# Reading an Antibody Interface on Stage 0 Sporulation Protein A Homolog

The target is the Stage 0 sporulation protein A homolog from Clostridiaceae, possibly represented here by a single domain.

Target sequence: MMQKGKIIIAVGNIETATKLKTLLTQEGYDIIALCTSGNELIRLVMQYSPDLVLVGYKFKDMSLLDAYENLVDYTSFLALVNEPYRSYIEEDTDIYCMGTKISSVLLTNAIDLIFQSKRRIKKLKQKVEKLEHTLEDRKLIEKAKGQLMSTSGLTENEAFRYMQKISMDSGRRMKDIASLILQELE

Starting design, an antibody Fv with heavy chain (HC) and light chain (LC), each numbered sequentially from its first residue: VH: QVQLVESGPEMRKPGESLKISCKTSGYNGVAYWIAWVRQLPGKGLQWMGIINLKNSVTRYHPSVQGHVTMSTDSSLTTAYLQWSSLKASDTGIYYCAREPLILTDDDDYYSWGQGTLVTVSS VL: DIQLTQSPDSLAVSLGERATINCKSSQSLYSELMEKDRLAWYQHKSGQPPKLLFFWGDIRASGVSDRFSGSGSGTDFTLTIDNLQAEDVALYYCQHFFRLILNFGQGTKLEIK

Predicted structure:
Amino acid sequence: MMQKGKIIIAVGNIETATKLKTLLTQEGYDIIALCTSGNELIRLVMQYSPDLVLVGYKFKDMSLLDAYENLVDYTSFLALVNEPYRSYIEEDTDIYCMGTKISSVLLTNAIDLIFQSKRRIKKLKQKVEKLEHTLEDRKLIEKAKGQLMSTSGLTENEAFRYMQKISMDSGRRMKDIASLILQELE
Amino acid sequence: QVQLVESGPEMRKPGESLKISCKTSGYNGVAYWIAWVRQLPGKGLQWMGIINLKNSVTRYHPSVQGHVTMSTDSSLTTAYLQWSSLKASDTGIYYCAREPLILTDDDDYYSWGQGTLVTVSS
Amino acid sequence: DIQLTQSPDSLAVSLGERATINCKSSQSLYSELMEKDRLAWYQHKSGQPPKLLFFWGDIRASGVSDRFSGSGSGTDFTLTIDNLQAEDVALYYCQHFFRLILNFGQGTKLEIK
Repeated sequence: MMQKGKIIIAVGNIETATKLKTLLTQEGYDIIALCTSGNELIRLVMQYSPDLVLVGYKFKDMSLLDAYENLVDYTSFLALVNEPYRSYIEEDTDIYCMGTKISSVLLTNAIDLIFQSKRRIKKLKQKVEKLEHTLEDRKLIEKAKGQLMSTSGLTENEAFRYMQKISMDSGRRMKDIASLILQELE
Repeated sequence: QVQLVESGPEMRKPGESLKISCKTSGYNGVAYWIAWVRQLPGKGLQWMGIINLKNSVTRYHPSVQGHVTMSTDSSLTTAYLQWSSLKASDTGIYYCAREPLILTDDDDYYSWGQGTLVTVSS
Repeated sequence: DIQLTQSPDSLAVSLGERATINCKSSQSLYSELMEKDRLAWYQHKSGQPPKLLFFWGDIRASGVSDRFSGSGSGTDFTLTIDNLQAEDVALYYCQHFFRLILNFGQGTKLEIK
């Protein structure tokens, strides 16, 4: 079952925002707020942590770029904008853009692709973090193995087997055994 | 069964040199530490030092540092304890012992030589 | 440098009774890596090489009677000999082993009362 995200609609026309809310709610999205000002959007993003903000080119109190600079680390944006404004936004930001003359099918497909992309990026970041920890563990184990070889006269295979035996007998991870070896052997 | 066989009893005068040996029961390619332990008349066991037969790394007890030298042979099976100038106070029994080097729970690697009596008197 | 102090220096115990020998270390001998103490016990009889009784604190060496027990941790250790036999007359030593240093305690002489 596909997870639907949380959206704030922050277009300048309340009638348009209400129509978009009705449409997107029917498609299963969670529209958690409507607003027409950039200051209100900033407050709402900090309070509710939306996955996406649907915006127009500007707010009554600030430009879209001003709001983006305050919120880029906290949410993603989909802007409904036409040329020449679209080119300016795409050049300087990570805001997703589409034109204002769109069908409901195009809008919902775009939102679904954005959410799919965010999930894929999150999974990739998690894989990178896991690989970095694995590499750090291997480096620590190699260092401890080298210390055993130099101070104890063990061969490489003997040092590794020794570490494995302690790990198995005590139920401790190889990295923890390696740390103790480095601490207790000079 | 691994055995340590020490060289026979020695009689010397003060100022003479001496080299005693401790031979392990074979070549096996596994590095072992050999400790030297002495018992002087009326005294308890005193650790003198340890040598790795494979890489010649050594540690001496401060009380014998500079007075004795530990070494090994090219076959990596024999440890030596050597004096360049014996004292009467060196009279005692000298043991070699195989130390499996820490962090093992198997006593098959612990073994002792029979001891070498060294007598130093005028 | 770690110092080991044994007590008593000598004791006389009747056959069939219990002998207790204590060893105190100036520093903890505990190895977090091995989860055991870096301490050994030796028996030394005249005319023979020392005999290993226990290593890593409480691991019994092969061929050592179950009348012998090693206990304690950290800085305080005890060798206990139950149902004392004539063949148990000897000198007894504790030994630490740490960073290529293998010092002995001063020894405890055990005699039959």

Every structure and every outcome below is a computational prediction; nothing was measured in the laboratory.

## 1. HC L101E

The mutation L101E falls in CDR-H3 of HC. In the reference, L101 makes no lasting contact with the target, so the change puts a negative charge in place of a greasy side chain that is not itself a contact residue.

The variant strongly underperforms in silico, and the reference stays. The model finds no reliable placement for E101. Since L101 is not touching the target, the damage may be indirect: a hydrophobic residue here could help hold the loop's shape, which a charged one would do less well.

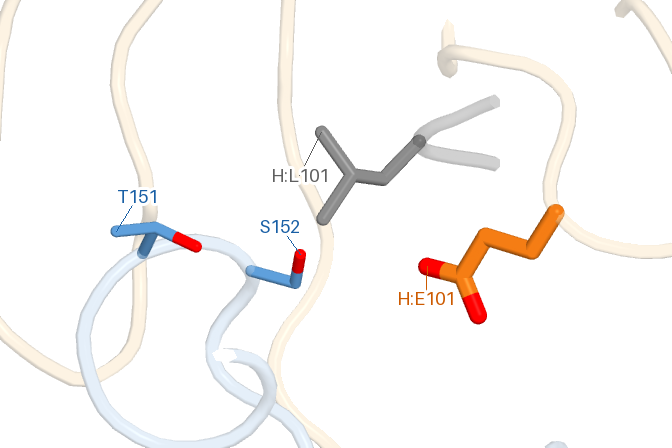
HC L101E, with the old side chain in gray, the new one in orange and target residues T151 and S152 in blue, the variant laid onto the earlier design's pose. In every panel, a dashed line is a polar contact in that particular model; the text goes by what most predictions agree on, which may be fewer bonds.

## 2. LC R99K

R99 sits in CDR-L3 of LC and only grazes Q183, E184 and E186 of the target. R99K keeps the positive charge on a different, still flexible side chain.

Predicted binding is unchanged, and the reference is kept. K99 is modelled with a side-chain H-bond to the backbone of E186. Keeping a positive charge beside two acidic target residues probably explains why the swap costs nothing.

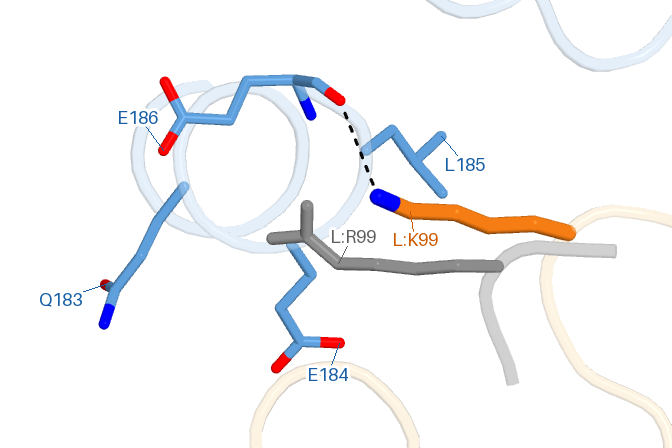
LC R99K beside target residues Q183, E184, L185 and E186.

## 3. LC R99H

The same LC position now receives histidine. R99H replaces a long, flexible side chain with a shorter one that carries an aromatic ring, next to the same target residues, Q183, E184 and E186.

The mutation is computed to be unfavorable, and R99 remains in the reference. H99 has no dependable modelled position, so its contacts cannot be read. A ring may simply suit this edge of the target less well than a flexible chain.

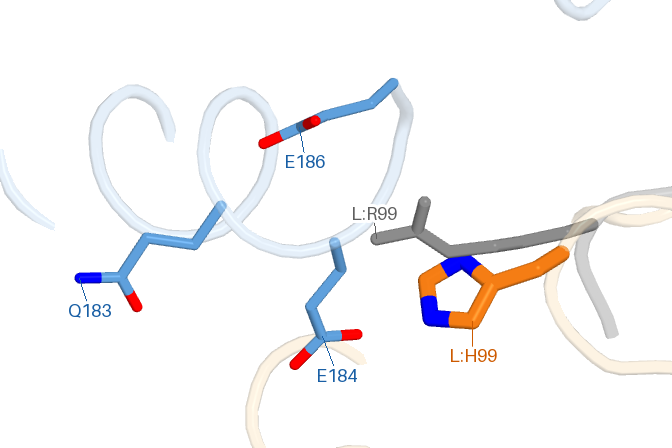
LC R99H beside target residues Q183, E184 and E186.

## 4. HC I102T and T104E

Two CDR-H3 mutations in HC are made together. I102 lightly touches Y162 and L185 of the target, while T104 has no steady contact. I102T trades a hydrophobic side chain for a smaller polar one; T104E adds a negative charge just before a run of four aspartates, D105 to D108.

The predicted effect is strongly negative, and neither mutation is carried forward. Neither new side chain is placed with confidence. Losing hydrophobic surface near Y162 and L185 may contribute, but the round cannot separate that from the added charge.

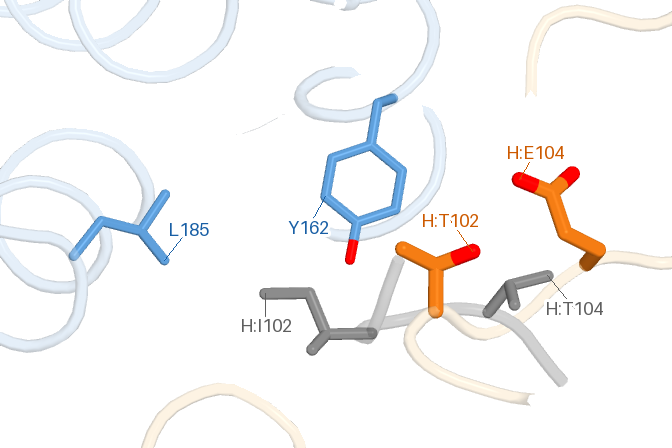
HC I102T and T104E near target residues Y162 and L185, the variant laid onto the earlier design's pose.

## 5. HC V30I and A31G

These neighbors lie in CDR-H1 of HC, and neither V30 nor A31 has a steady target contact in the reference. V30I lengthens a hydrophobic side chain; A31G removes a methyl group.

The pair is predicted to bind about as well as the reference, which stays as it is. I30 now rests against L154 of the target, and HC W33 gains packing on T151, while G31 still touches nothing. The added contacts are small hydrophobic ones and bring no computed gain; a cost from A31G could be masking a benefit, but this round cannot show it.

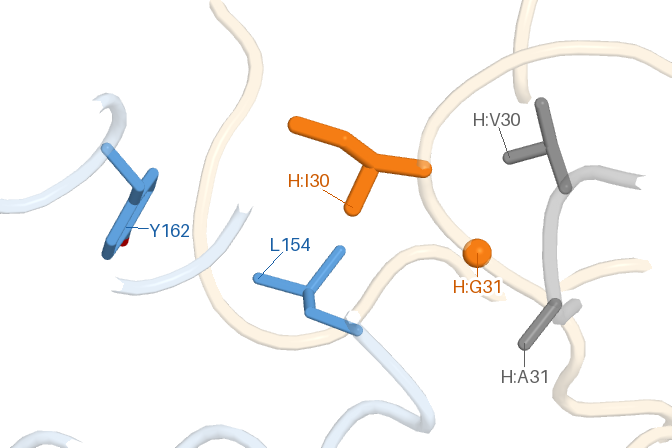
HC V30I and A31G near target residues L154 and Y162, the old binder laid onto the new pose.

## 6. LC E32D

E32 is in CDR-L1 of LC. Its backbone H-bonds to R172 and E184 of the target, and its side chain packs on L180. E32D keeps the negative charge but shortens the side chain by one carbon.

In silico the variant underperforms the reference, so E32 is retained. D32 is not confidently positioned. Because the charge is the same, the shorter reach toward L180 is a plausible cause.

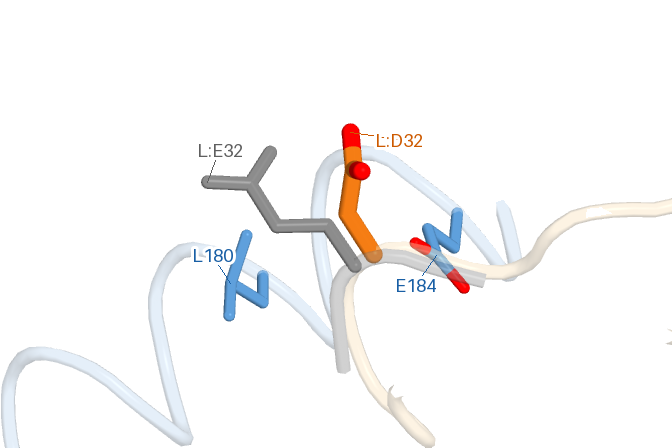
LC E32D beside target residues L180 and E184.

## 7. HC W33L and LC L33Y

This round changes position 33 in both chains. HC W33, in CDR-H1, lightly touches T151 and S152. LC L33, in CDR-L1, is far more engaged: its side chain packs on I166, I177, L180 and I181 of the target, and its backbone H-bonds to R172 and E184. W33L removes an aromatic ring; L33Y introduces one.

Predicted binding is reduced, and both original residues stay. Neither replacement settles into a trustworthy position. Tyrosine is larger and more polar than leucine, which may suit a hydrophobic patch poorly, though the loss of W33 could also contribute.

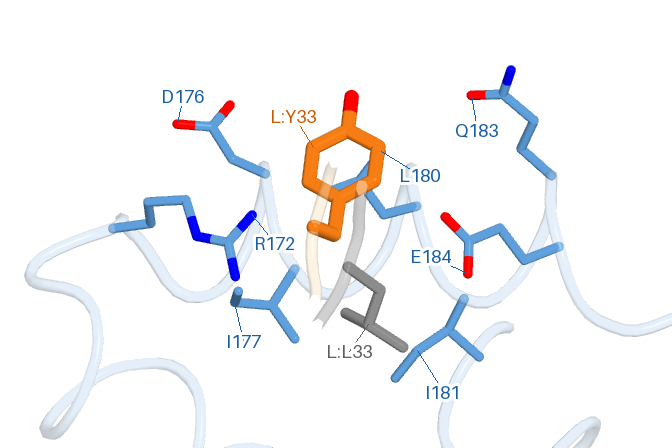
LC L33Y among target residues R172, D176, I177, L180, I181, Q183 and E184, the variant laid onto the earlier design's pose.

## 8. LC L33I

Here LC L33 is changed alone. L33I is a subtle test: isoleucine has the same atoms as leucine but branches closer to the backbone. The residue it replaces packs on I166, I177, L180 and I181, with backbone H-bonds to R172 and E184.

Even this change is computed to be unfavorable, and the reference keeps L33. The pose of I33 is uncertain. With hydrophobicity nearly constant, side-chain shape is the likeliest issue.

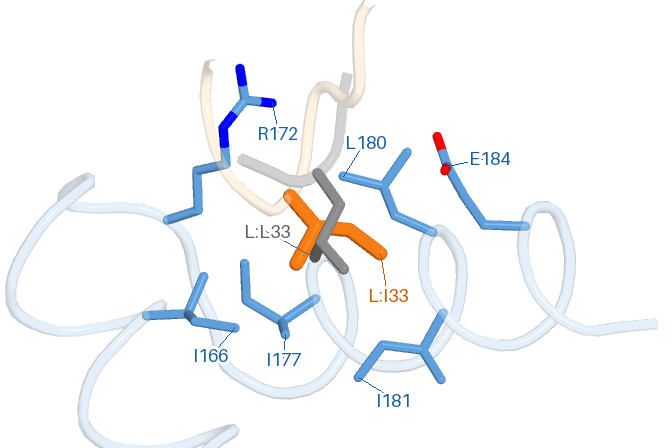
LC L33I among target residues I166, R172, I177, L180, I181 and E184.

## 9. HC L101Q and LC F98K

L101Q returns to the CDR-H3 position of round 1, this time with a polar but uncharged side chain. F98K, in CDR-L3 of LC, replaces an aromatic ring with a positive charge. Neither L101 nor F98 has a steady target contact.

The pair falls far below the reference in predicted binding and is dropped. Neither Q101 nor K98 is reliably placed. Both mutations put polar chemistry where a hydrophobic side chain stood, which may disturb the binder's own packing; their separate shares are unknown.

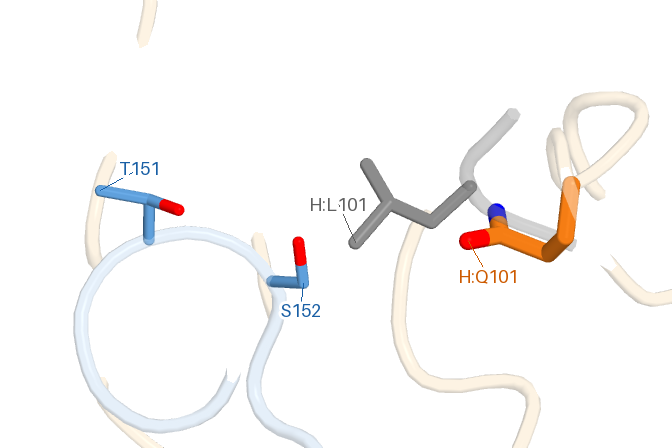
HC L101Q near target residues T151 and S152, the variant laid onto the earlier design's pose.

## 10. HC K54R and LC E35Q

K54, in CDR-H2 of HC, lightly touches G153 and T155 of the target. E35, in CDR-L1 of LC, packs on R172 and forms a salt bridge with it. K54R keeps the positive charge, while E35Q removes a negative one.

The pair outperforms the reference in silico, and both mutations are carried forward. R54 gains a side-chain H-bond to the backbone of G153 and a salt bridge with E158. Q35 still packs on R172 without the salt bridge. Elsewhere, LC R99 packs on E186 and HC L103 loses its backbone H-bond to Y162. The new R54 contacts fit the improvement, but the pair is not tested apart.

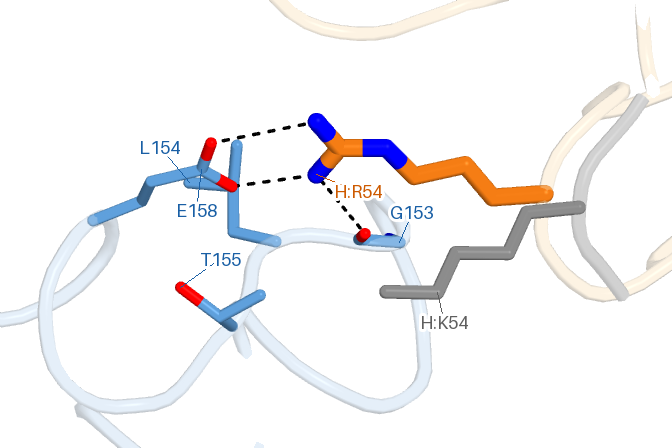
HC K54R beside target residues G153, L154, T155 and E158.

## 11. HC N52Y and LC S31N

N52, in CDR-H2 of HC, uses its side chain to H-bond to the backbone of S152. S31, in CDR-L1 of LC, H-bonds to E184 of the target. N52Y brings in a large aromatic ring; S31N brings in a somewhat larger polar group.

The combination is predicted to be much worse, and the reference is unchanged. Neither Y52 nor N31 has a confident position. The bulk of tyrosine may be hard to fit where a compact asparagine sat, but S31N shares the round and cannot be cleared.

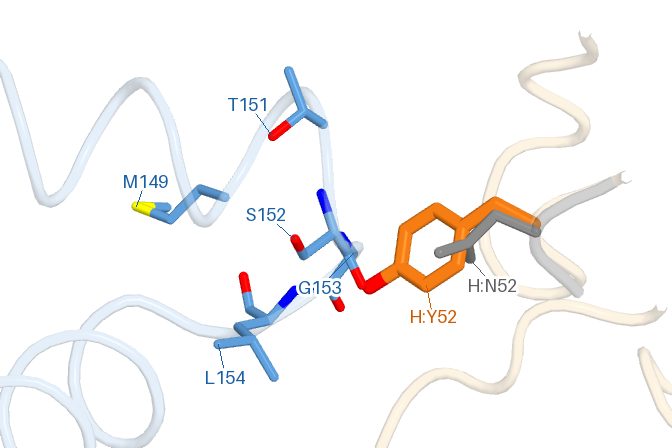
HC N52Y near target residues M149, T151, S152, G153 and L154, the variant laid onto the earlier design's pose.

## 12. HC I102W

In the current reference, HC I102 packs on L154 and Y162 of the target. I102W exchanges this aliphatic side chain for the largest aromatic one.

The predicted effect is positive, and W102 joins the reference. It packs on Y162 and L185, and its backbone H-bonds to Y162. As the only mutation in the round, it can take the credit; its broad hydrophobic surface probably suits this patch.

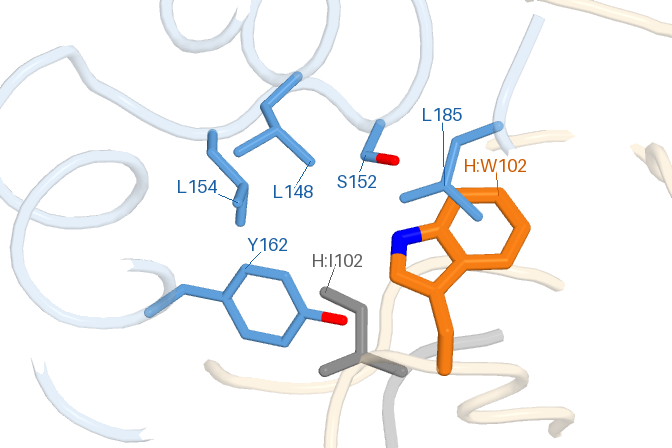
HC I102W among target residues L148, S152, L154, Y162 and L185.

## 13. LC L33I and R99Y

L33I is tried again in the improved background, now with R99Y. LC L33 packs on I166, I177, L180, I181 and L185, and keeps its backbone H-bonds to R172 and E184. The side chain of R99 H-bonds to the backbone of Q183.

Predicted binding is greatly reduced, and both mutations are rejected. The model is unsure where I33 and Y99 sit. The result agrees with the earlier loss from L33I alone; a bulky ring at position 99 may add to it.

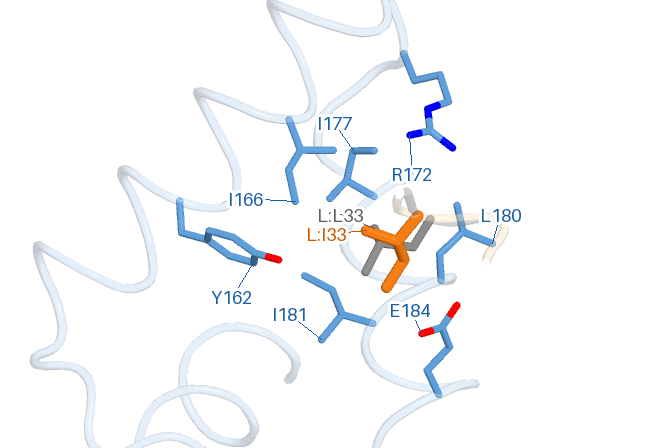
LC L33I among target residues Y162, I166, R172, I177, L180, I181 and E184.

## 14. HC N52M and LC L33W

N52M removes the polar side chain that H-bonds to the backbone of S152. L33W puts a much larger ring system where LC L33 packs on I166, I177, L180, I181 and L185.

The pair is computed to be highly unfavorable, and the reference stands. No reliable contacts emerge for M52 or W33. Methionine cannot readily replace asparagine's H-bond, and tryptophan may be too big for leucine's site; either could be responsible.

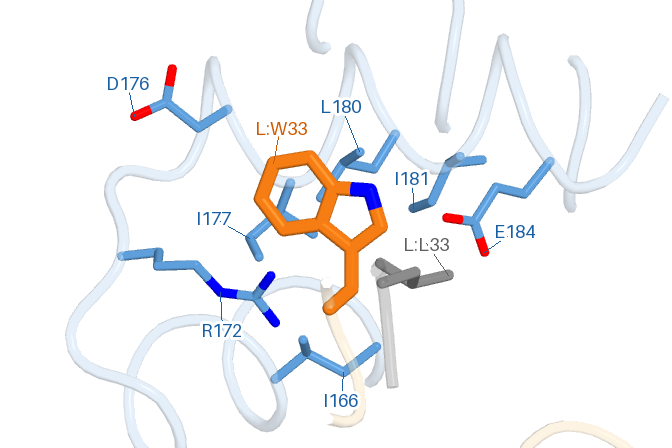
LC L33W among target residues I166, R172, D176, I177, L180, I181 and E184, the variant laid onto the earlier design's pose.

## 15. HC D105L and LC R99N

D105, in CDR-H3 of HC, has no steady target contact. LC R99 H-bonds through its side chain to the backbone of Q183. D105L replaces a negative charge with a hydrophobic group; R99N gives a shorter, neutral polar side chain.

Predicted binding is improved, and both mutations enter the reference. Yet L105 still makes no steady contact, and N99 only brushes E184. The contacts do not explain the gain, nor does the round show which mutation supplies it.

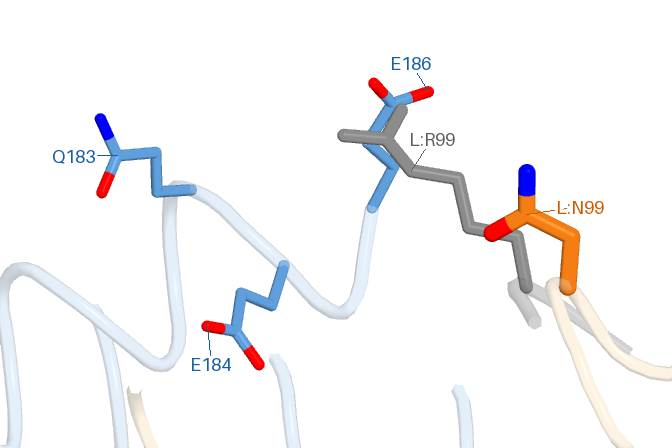
LC R99N beside target residues Q183, E184 and E186.

## 16. LC R38K

R38, in CDR-L1 of LC, forms a salt bridge with E184 of the target. R38K preserves the charge on a different side chain.

The computed outcome is level with the reference, which keeps R38. K38 touches E184 only lightly, while LC M34 gains packing on I166. Retaining a positive charge near E184 may be enough to hold the prediction steady.

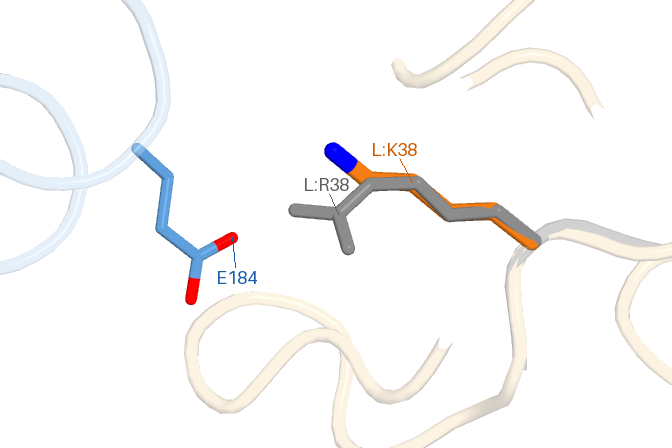
LC R38K beside target residue E184.

## What this target wants from a binder

The overall best design is the reference set in round 15, carrying HC K54R, I102W and D105L with LC E35Q and R99N. It is predicted to be far better than the starting design, with moderate confidence in its modelled interface.

Final design, HC and LC: VH: QVQLVESGPEMRKPGESLKISCKTSGYNGVAYWIAWVRQLPGKGLQWMGIINLRNSVTRYHPSVQGHVTMSTDSSLTTAYLQWSSLKASDTGIYYCAREPLWLTLDDDYYSWGQGTLVTVSS VL: DIQLTQSPDSLAVSLGERATINCKSSQSLYSELMQKDRLAWYQHKSGQPPKLLFFWGDIRASGVSDRFSGSGSGTDFTLTIDNLQAEDVALYYCQHFFNLILNFGQGTKLEIK

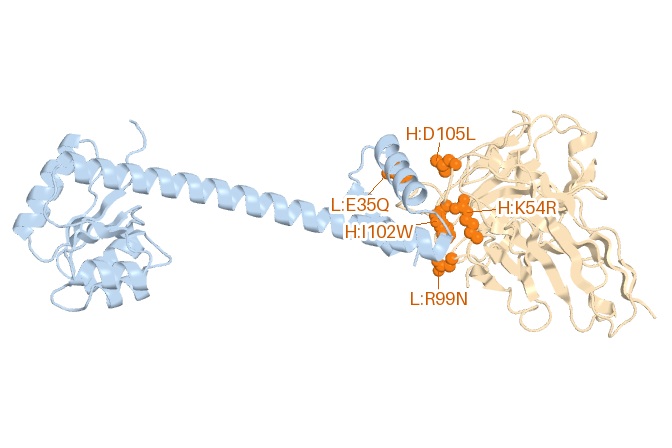
The whole final complex, with the target in pale blue, the binder in pale orange and the side chains that differ from the start as orange spheres.

The predictions favor leucine at LC 33, against the hydrophobic patch of I166, I177, L180 and I181. Isoleucine alone is unfavorable there, and tyrosine and tryptophan fail in pairs. Beside it, LC E32 is better left at full length than shortened to aspartate.

At HC 102, a large aromatic side chain is favored against Y162 and L185. At HC 101, which does not touch the target, hydrophobic character still appears important: glutamate alone is strongly unfavorable, and glutamine fails alongside another mutation.

The target's acidic residues suit positive charge. HC R54 pairs with E158 in the improved design, although E35Q arrived with it, and LC 38 accepts arginine or lysine near E184. LC 99 is more permissive: lysine is neutral and asparagine belongs to an improved pair, whereas histidine is unfavorable and tyrosine fails in company.

Compact polar residues are the cautious choice at HC 52, facing the backbone of S152, and at LC 31, facing E184. The evidence against replacing them comes only from paired mutations, so it remains tentative, as does any separate credit for D105L.